Editing a minibinder against a globin-sensor protein

Our target is a globin-sensor domain-containing protein from Gammaproteobacteria.

Its sequence, which may be one domain of the protein, is: MSIKNTFGITNEDLDVLLDINHFTQADVEILRTLQPLVLPKLGQLTEQFYAQLQGNETTAHYLEGRIDALKSTHLAWLQGLFTENFDQAYVDFLWNIGRVHAKLHIAPLFVAASMSYLRAEFPKLITREDADALGYSQSELISPVLKMLDINQFVIDSSYSDRLLEVTGISKKLLQRLMG

The minibinder we start from is: MSEAKQKLRYQFMQHFPFYKQAIEEEGKDEEEAVREMYEEFLEDYGDLGVTFEDFRAFFDSKK

Predicted complex (target, then binder):
Amino acid sequence: MSIKNTFGITNEDLDVLLDINHFTQADVEILRTLQPLVLPKLGQLTEQFYAQLQGNETTAHYLEGRIDALKSTHLAWLQGLFTENFDQAYVDFLWNIGRVHAKLHIAPLFVAASMSYLRAEFPKLITREDADALGYSQSELISPVLKMLDINQFVIDSSYSDRLLEVTGISKKLLQRLMG
Amino acid sequence: MSEAKQKLRYQFMQHFPFYKQAIEEEGKDEEEAVREMYEEFLEDYGDLGVTFEDFRAFFDSKK
């Protein structure tokens, strides 16, 4: 067993990801250092992302009648990447996002699209000049953001899959047997 | 911050905008919405010592 989870989180699969990704409290501290730079920009980033979703025929249908509420929850989640403690309560929150997506029949495509968009856009928000002013290289600031996005996607997707098994009545053991 | 307060905040971050829209734009009864949201909170996060009255007070502070 590696010495990996100083956060006090009990989730075996997440423990593996945190170990491989080398995510530590130092990464959380860098995310907090980024707050003054990124938080003022997240509203516009959210509007831009949802404009992309509205402009694509496949994704636009999922926004009907609920786009303002979706933007609000998306913005709150984005802010949390930089403001929340990384602890069991936060992981439970991410887990619940996945359960809500499954309950509302929101395709996994939306999480993938959001994470892909954010991975492309966050590096643009972090210039060499910004990094110099904060006393870091650009890669030192960008790396924790990418790690956190991967952690978020993993937990949300795992929860989505778990809900699918729950509603079909298929246990994890039964699924493994059927796939073997 | 206490576990209960932290999880209440998360519940509202994730769900309140949808309940607000349902009440303001879709004619959903507010009392019904608050009770549904409270039941979801209990299912997702457990009791944590949060009564319906505590939950309602938090809901009212966000309106």

Every structure and outcome here comes from computation, with nothing measured in the lab.

We begin with two edits to the binder, F18Y and E26L. F18, on the first helix, rests against the target's A69, L70 and T73, while E26, in a loop, just grazes the target's G65. This design is predicted to bind worse than the start. Y18 keeps the same neighbors and even adds a hydrogen bond to T73, and L26 makes no lasting contact. Burying a hydroxyl may cost more than that bond repays, but either edit could be responsible.

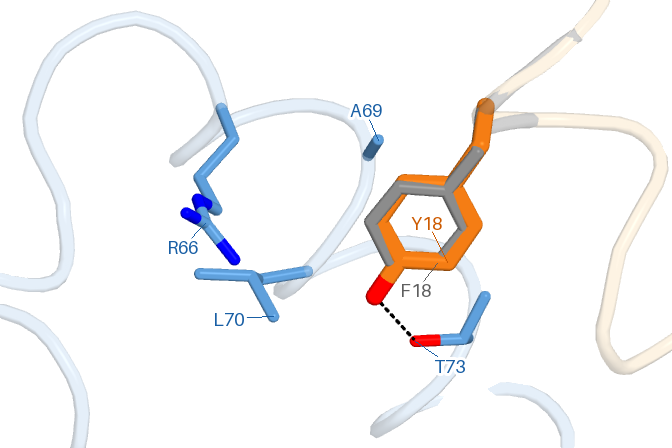
F18Y, with the old side chain in gray, the new one in orange, and the target's R66, A69, L70 and T73 in blue. These views use one predicted model apiece and draw its polar contacts as dashes; the description keeps to bonds found in a majority of the models.

The start remains the running best, and we try E25K, at a first-helix position with no regular partner on the target. Predicted binding is essentially unchanged. The lysine brushes the target's D68, and although the charges are complementary, so glancing an encounter is probably worth little. We set this design aside.

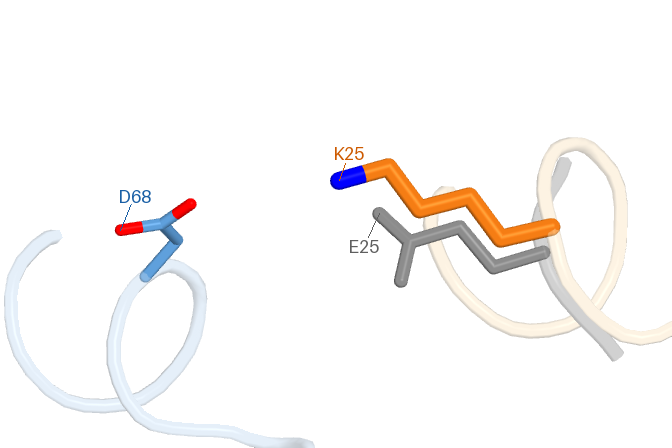
E25K, shown with the target's D68.

Now take P17N. This proline, in the binder's first helix, nestles against A69, S72 and T73 on a target helix. The design is predicted to bind far more weakly. Asparagine still reaches A69 and S72 but loses T73. Proline's compact, nonpolar ring likely fits this surface in a way that a polar amide cannot.

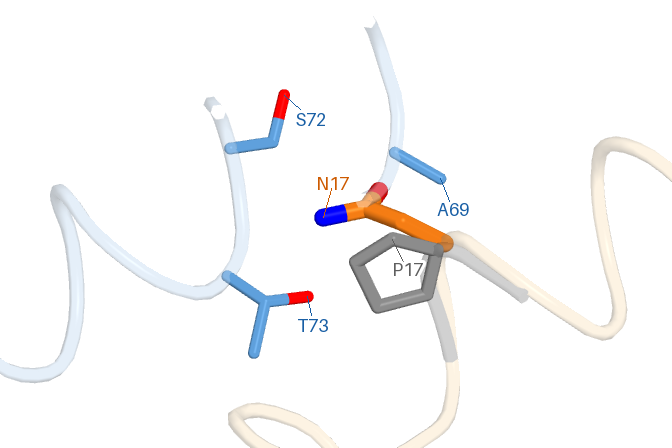
P17N beside the target's A69, S72 and T73.

Q11R changes a first-helix glutamine that has no consistent contact with the target. The edit is predicted to impair binding. Arginine only skims the target's N96, so the contacts offer little explanation, though a positive charge may be unwelcome near a target helix that also carries R99 and K103.

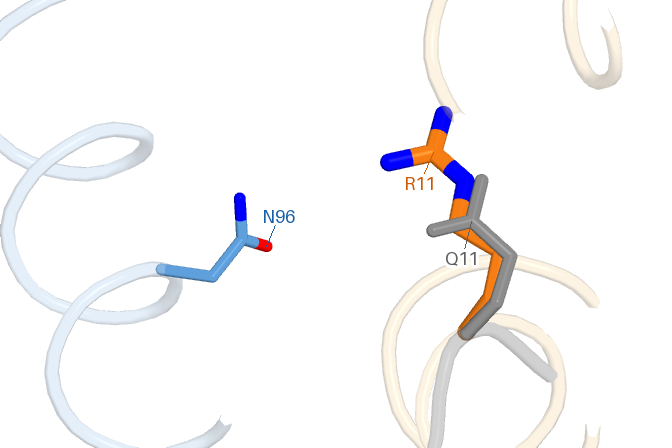
Q11R, shown with the target's N96.

With F18P we return to the binder ring that lies against the target's A69, L70 and T73. This design is predicted to bind far worse, and it can no longer be placed reliably on the target. Proline removes both the aromatic surface and a backbone hydrogen-bond donor, and directly after the binder's P17 it may well distort the helix.

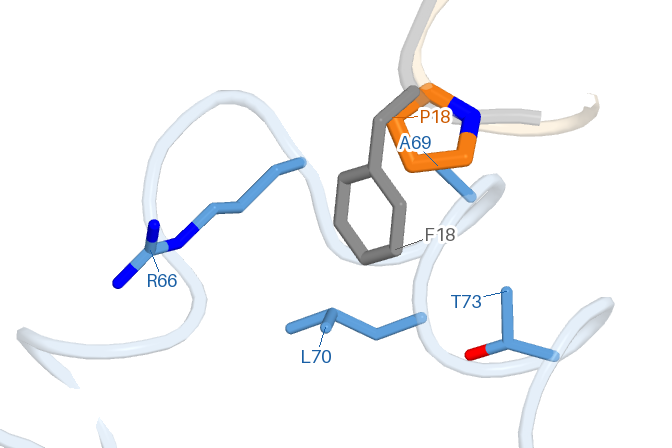
F18P with the target's R66, A69, L70 and T73.

One turn along the binder helix comes Q21Y. The glutamine forms a hydrogen bond to the backbone of G65, in a target loop. The design is predicted to bind much more weakly, and its position is too uncertain for us to read new contacts. Plausibly a slender amide can reach that backbone where a bulky, rigid ring cannot.

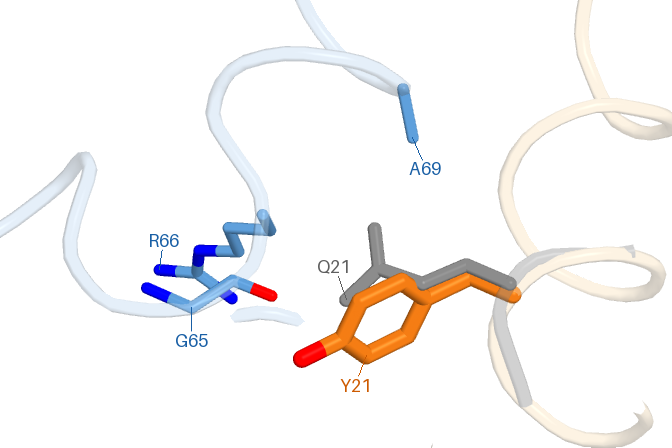
Q21Y, laid onto the earlier design's pose, with the target's G65, R66 and A69.

Next we pair Q14F with F59W. The binder's Q14 hydrogen-bonds to the backbone of the target's N96 and leans on I97, while F59, on the binder's third helix, has no regular target contact. The pair is predicted to bind worse. F14 meets the target's T73, F93, I97 and V100, W59 stays out of the interface, and the binder's E3 now sits near the target's like-charged D92. Broader packing may not make up for the lost hydrogen bond, although the tryptophan could also be disturbing the binder's own fold.

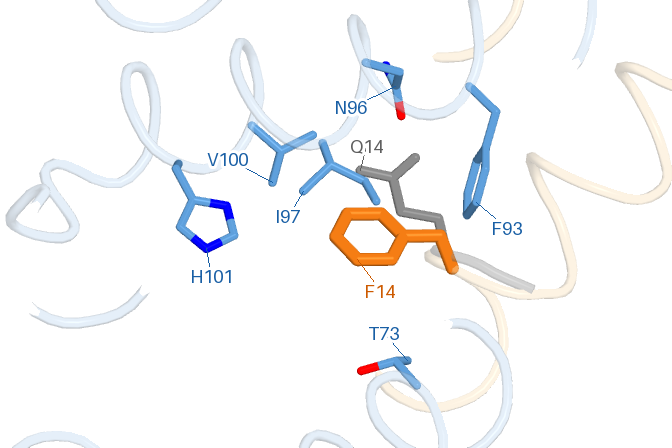
Q14F among the target's T73, F93, N96, I97, V100 and H101.

Still working from the start, we combine K7L with E25K. K7, on the first helix, touches the target's A89 and forms a salt bridge with D92, and E25 has no steady partner. This design is predicted to bind more tightly, and it becomes the running best with both edits. L7 keeps A89 without the salt bridge, and K25 brushes the target's D68. Elsewhere, the binder's Q6 gains a hydrogen bond to the target's E84, Q14 loses its backbone bond, and E3 approaches D92. Since E25K alone made no clear difference, K7L is the likelier cause, perhaps because leucine favors a helix and suits alanine's nonpolar surface.

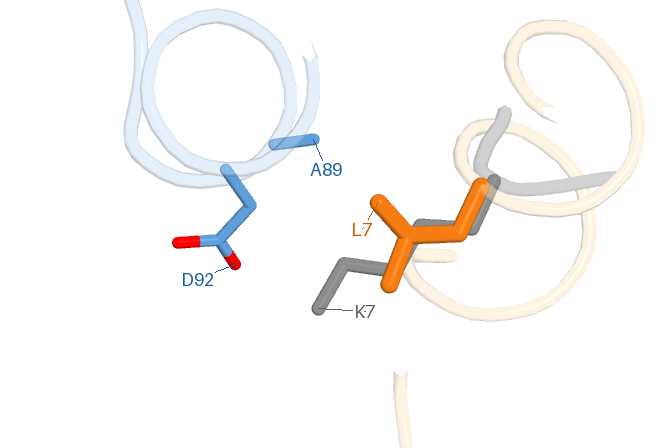
K7L beside the target's A89 and D92.

On that background we try M13F, where a first-helix methionine lies against the target's A76. The design is predicted to bind about as well as the running best. The ring keeps A76 and adds the target's F93, but the binder loses the hydrogen bond from Q6 to E84 and a salt bridge from its E43 to the target's K103. Gains and losses may cancel, and methionine stays.

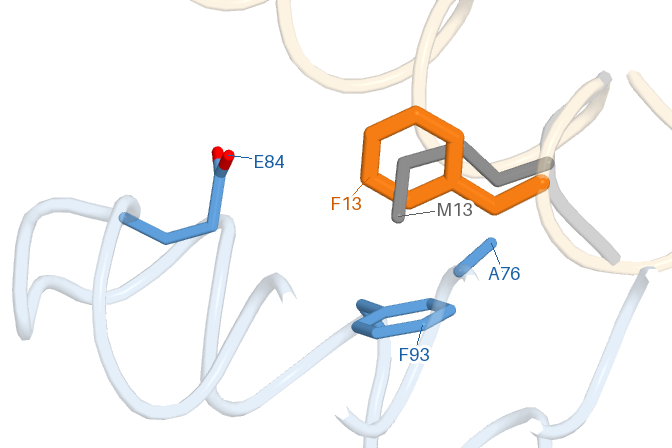
M13F with the target's A76, E84 and F93.

Let's move to the binder's second helix, with D44S and Y45K. In the running best, D44 touches the target's N96 and holds R99 through a salt bridge and a backbone hydrogen bond, while Y45 lies against the target's D92 and N96. Together the edits are predicted to impair binding severely. Neither new residue keeps hold of the target. The first helix changes partners too: L7 leaves the target's A89, Q14 leaves I97, and both M13 and Q14 engage F93. The old pair may help seat the whole binder, but this design cannot separate their roles.

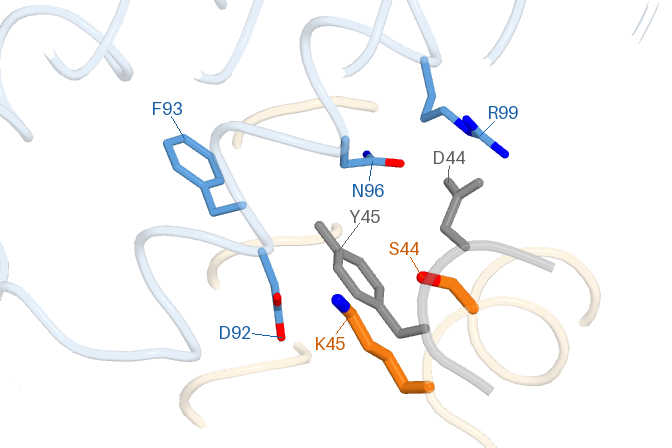
D44S and Y45K with the target's D92, F93, N96 and R99.

What about D44A alone, replacing that same aspartate with its links to the target's N96 and R99? This design is predicted to bind better, and we carry it forward. Alanine still touches N96 and gives up the bonds to R99, while the binder's H15 now reaches the target's V100 and Y45 reaches F93. So the salt bridge is dispensable, and a small, helix-favoring residue may let its neighbors settle closer. This also casts suspicion on Y45K in the previous design, though serine is not alanine.

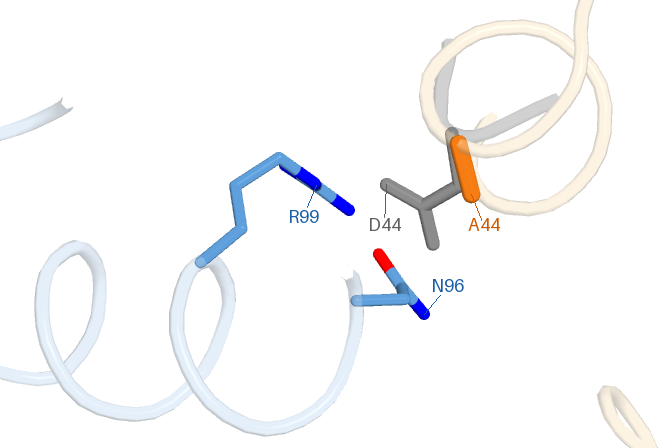
D44A beside the target's N96 and R99.

Back on the first helix, consider Y10Q. The tyrosine sits among the target's E84, A89, Y90 and F93, and hydrogen-bonds to E84. The design is predicted to bind far more weakly, and no trustworthy arrangement of the complex emerges. Glutamine can make hydrogen bonds too, but it presumably cannot fill this partly aromatic site as a ring does.

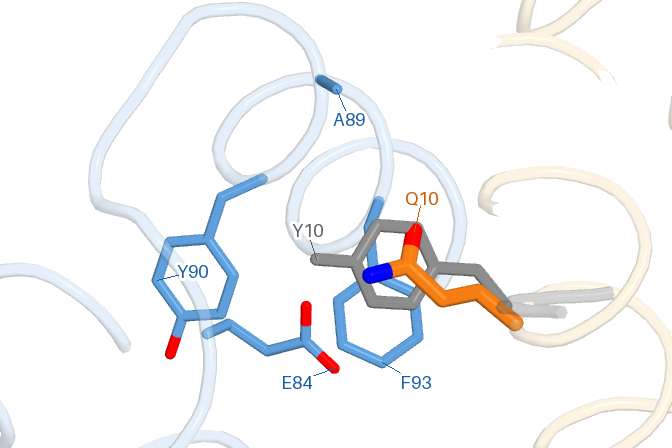
Y10Q with the target's E84, A89, Y90 and F93.

E40R reverses a charge on the second helix, at a glutamate with no persistent target contact in the running best. It is predicted to bind much worse. The binder shifts on the target, R40 grazes the target's A69, and the recently gained contacts of H15 with V100 and Y45 with F93 disappear. One reading is that this part of the binder needs to stay acidic to lie comfortably near the target's R99 and K103.

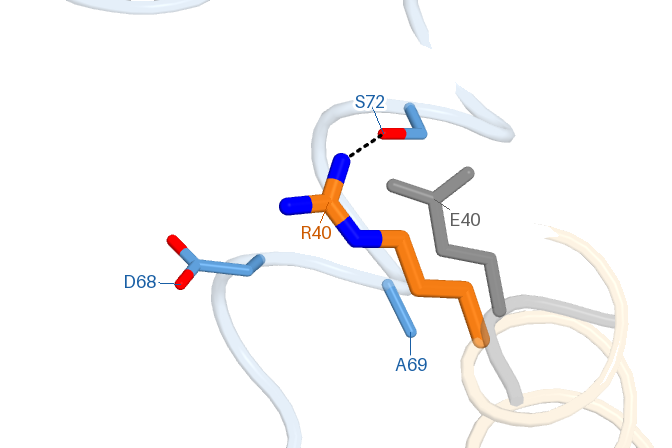
E40R, with the old binder laid onto the new pose, and the target's D68, A69 and S72.

Now F18H. In the running best, this phenylalanine contacts the target's R66 as well as A69, L70 and T73. The edit is predicted to impair binding. Histidine retains only A69 and L70, so its smaller, more polar ring probably covers the patch less well. Along with the tyrosine and proline designs, this suggests a preference for a full-sized, nonpolar ring.

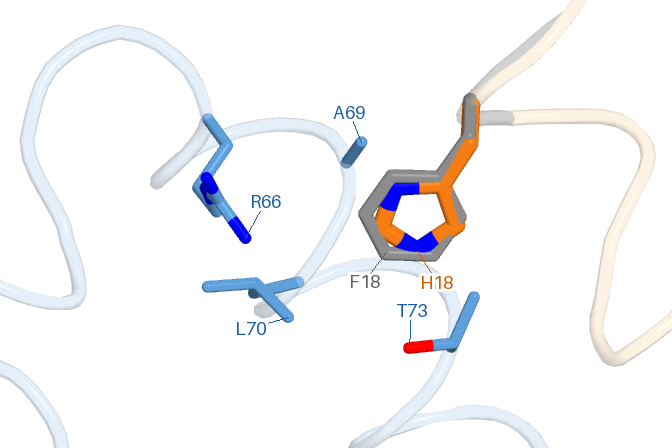
F18H with the target's R66, A69, L70 and T73.

Q11F revisits a binder glutamine that by now lightly touches the target's N96. The edit is predicted to improve binding, giving us a new running best. The phenylalanine itself makes no sustained contact with the target. Instead, the binder's Q14 settles against N96 and regains the bond to its backbone, H15 trades V100 for a hydrogen bond to N96, and A44 eases away. The benefit seems indirect, perhaps from the ring steadying the binder's own packing, which arginine at this position may not have done.

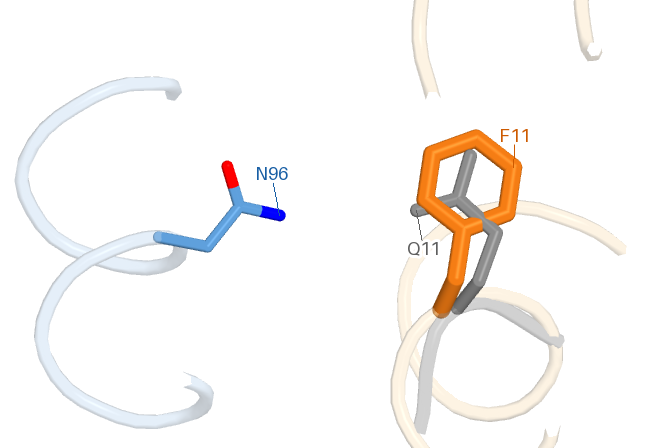
Q11F, shown with the target's N96.

We then combine E43M and A44I on the second helix. E43 lies against the target's R99 and forms salt bridges with R99 and K103, while A44 only skims N96 and R99. This design is predicted to bind far worse. I44 rests on N96, but M43 loses its hold on the target. The binder's Q14 also loses its backbone bond and Q6 leaves the target's A89, although K25 gains a salt bridge to D68 and M13 reaches F93. Lost charge pairing and crowding by a branched side chain are both plausible causes, and we cannot tell them apart.

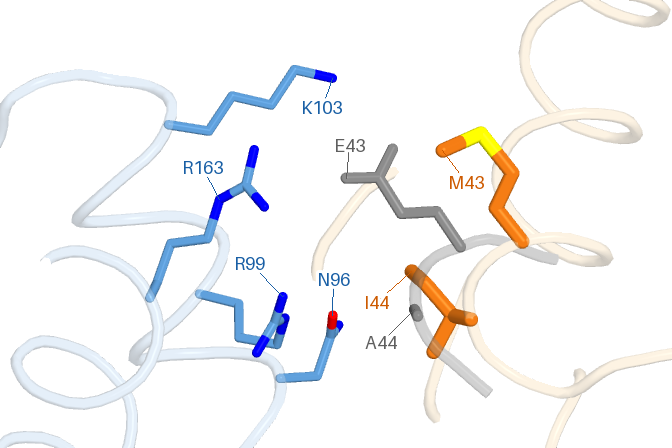
E43M and A44I with the target's N96, R99, K103 and R163.

The best design overall therefore carries K7L, Q11F, E25K and D44A, and it is predicted to bind far more tightly than the start, with a confidently modelled interface.

Its sequence is: MSEAKQLLRYFFMQHFPFYKQAIEKEGKDEEEAVREMYEEFLEAYGDLGVTFEDFRAFFDSKK

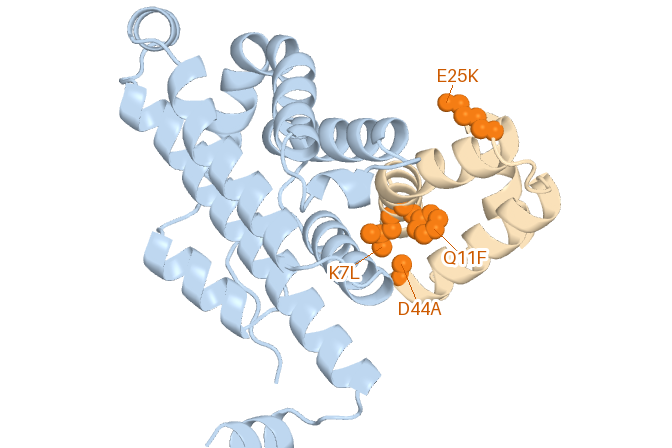
The whole final complex, with the target in pale blue, the binder in pale orange, and the side chains that differ from the start as orange spheres.

So what does this target want? The predictions favor a binder whose first helix carries most of the interface. That means tyrosine at 10 for the target's E84, A89, Y90 and F93, and proline at 17 with phenylalanine at 18 for the patch around A69 and T73. They favor glutamines at 14 and 21, reaching the target's backbone at N96 and G65, with leucine apparently suiting 7 and phenylalanine helping indirectly at 11. On the second helix, they favor glutamates at 40 and 43, which end up paired with the target's R99 and K103, a small alanine at 44, and tyrosine at 45 against D92, F93 and N96. The evidence for 7, 14, 43 and 45 comes only from paired edits.

The predictions argue against trading the binder's rings at 10, 17 and 18 for polar side chains, placing proline at 18 or a bulky ring at 21, and putting arginine at 11 or 40. They favor preserving the fit of both helices over adding any single contact.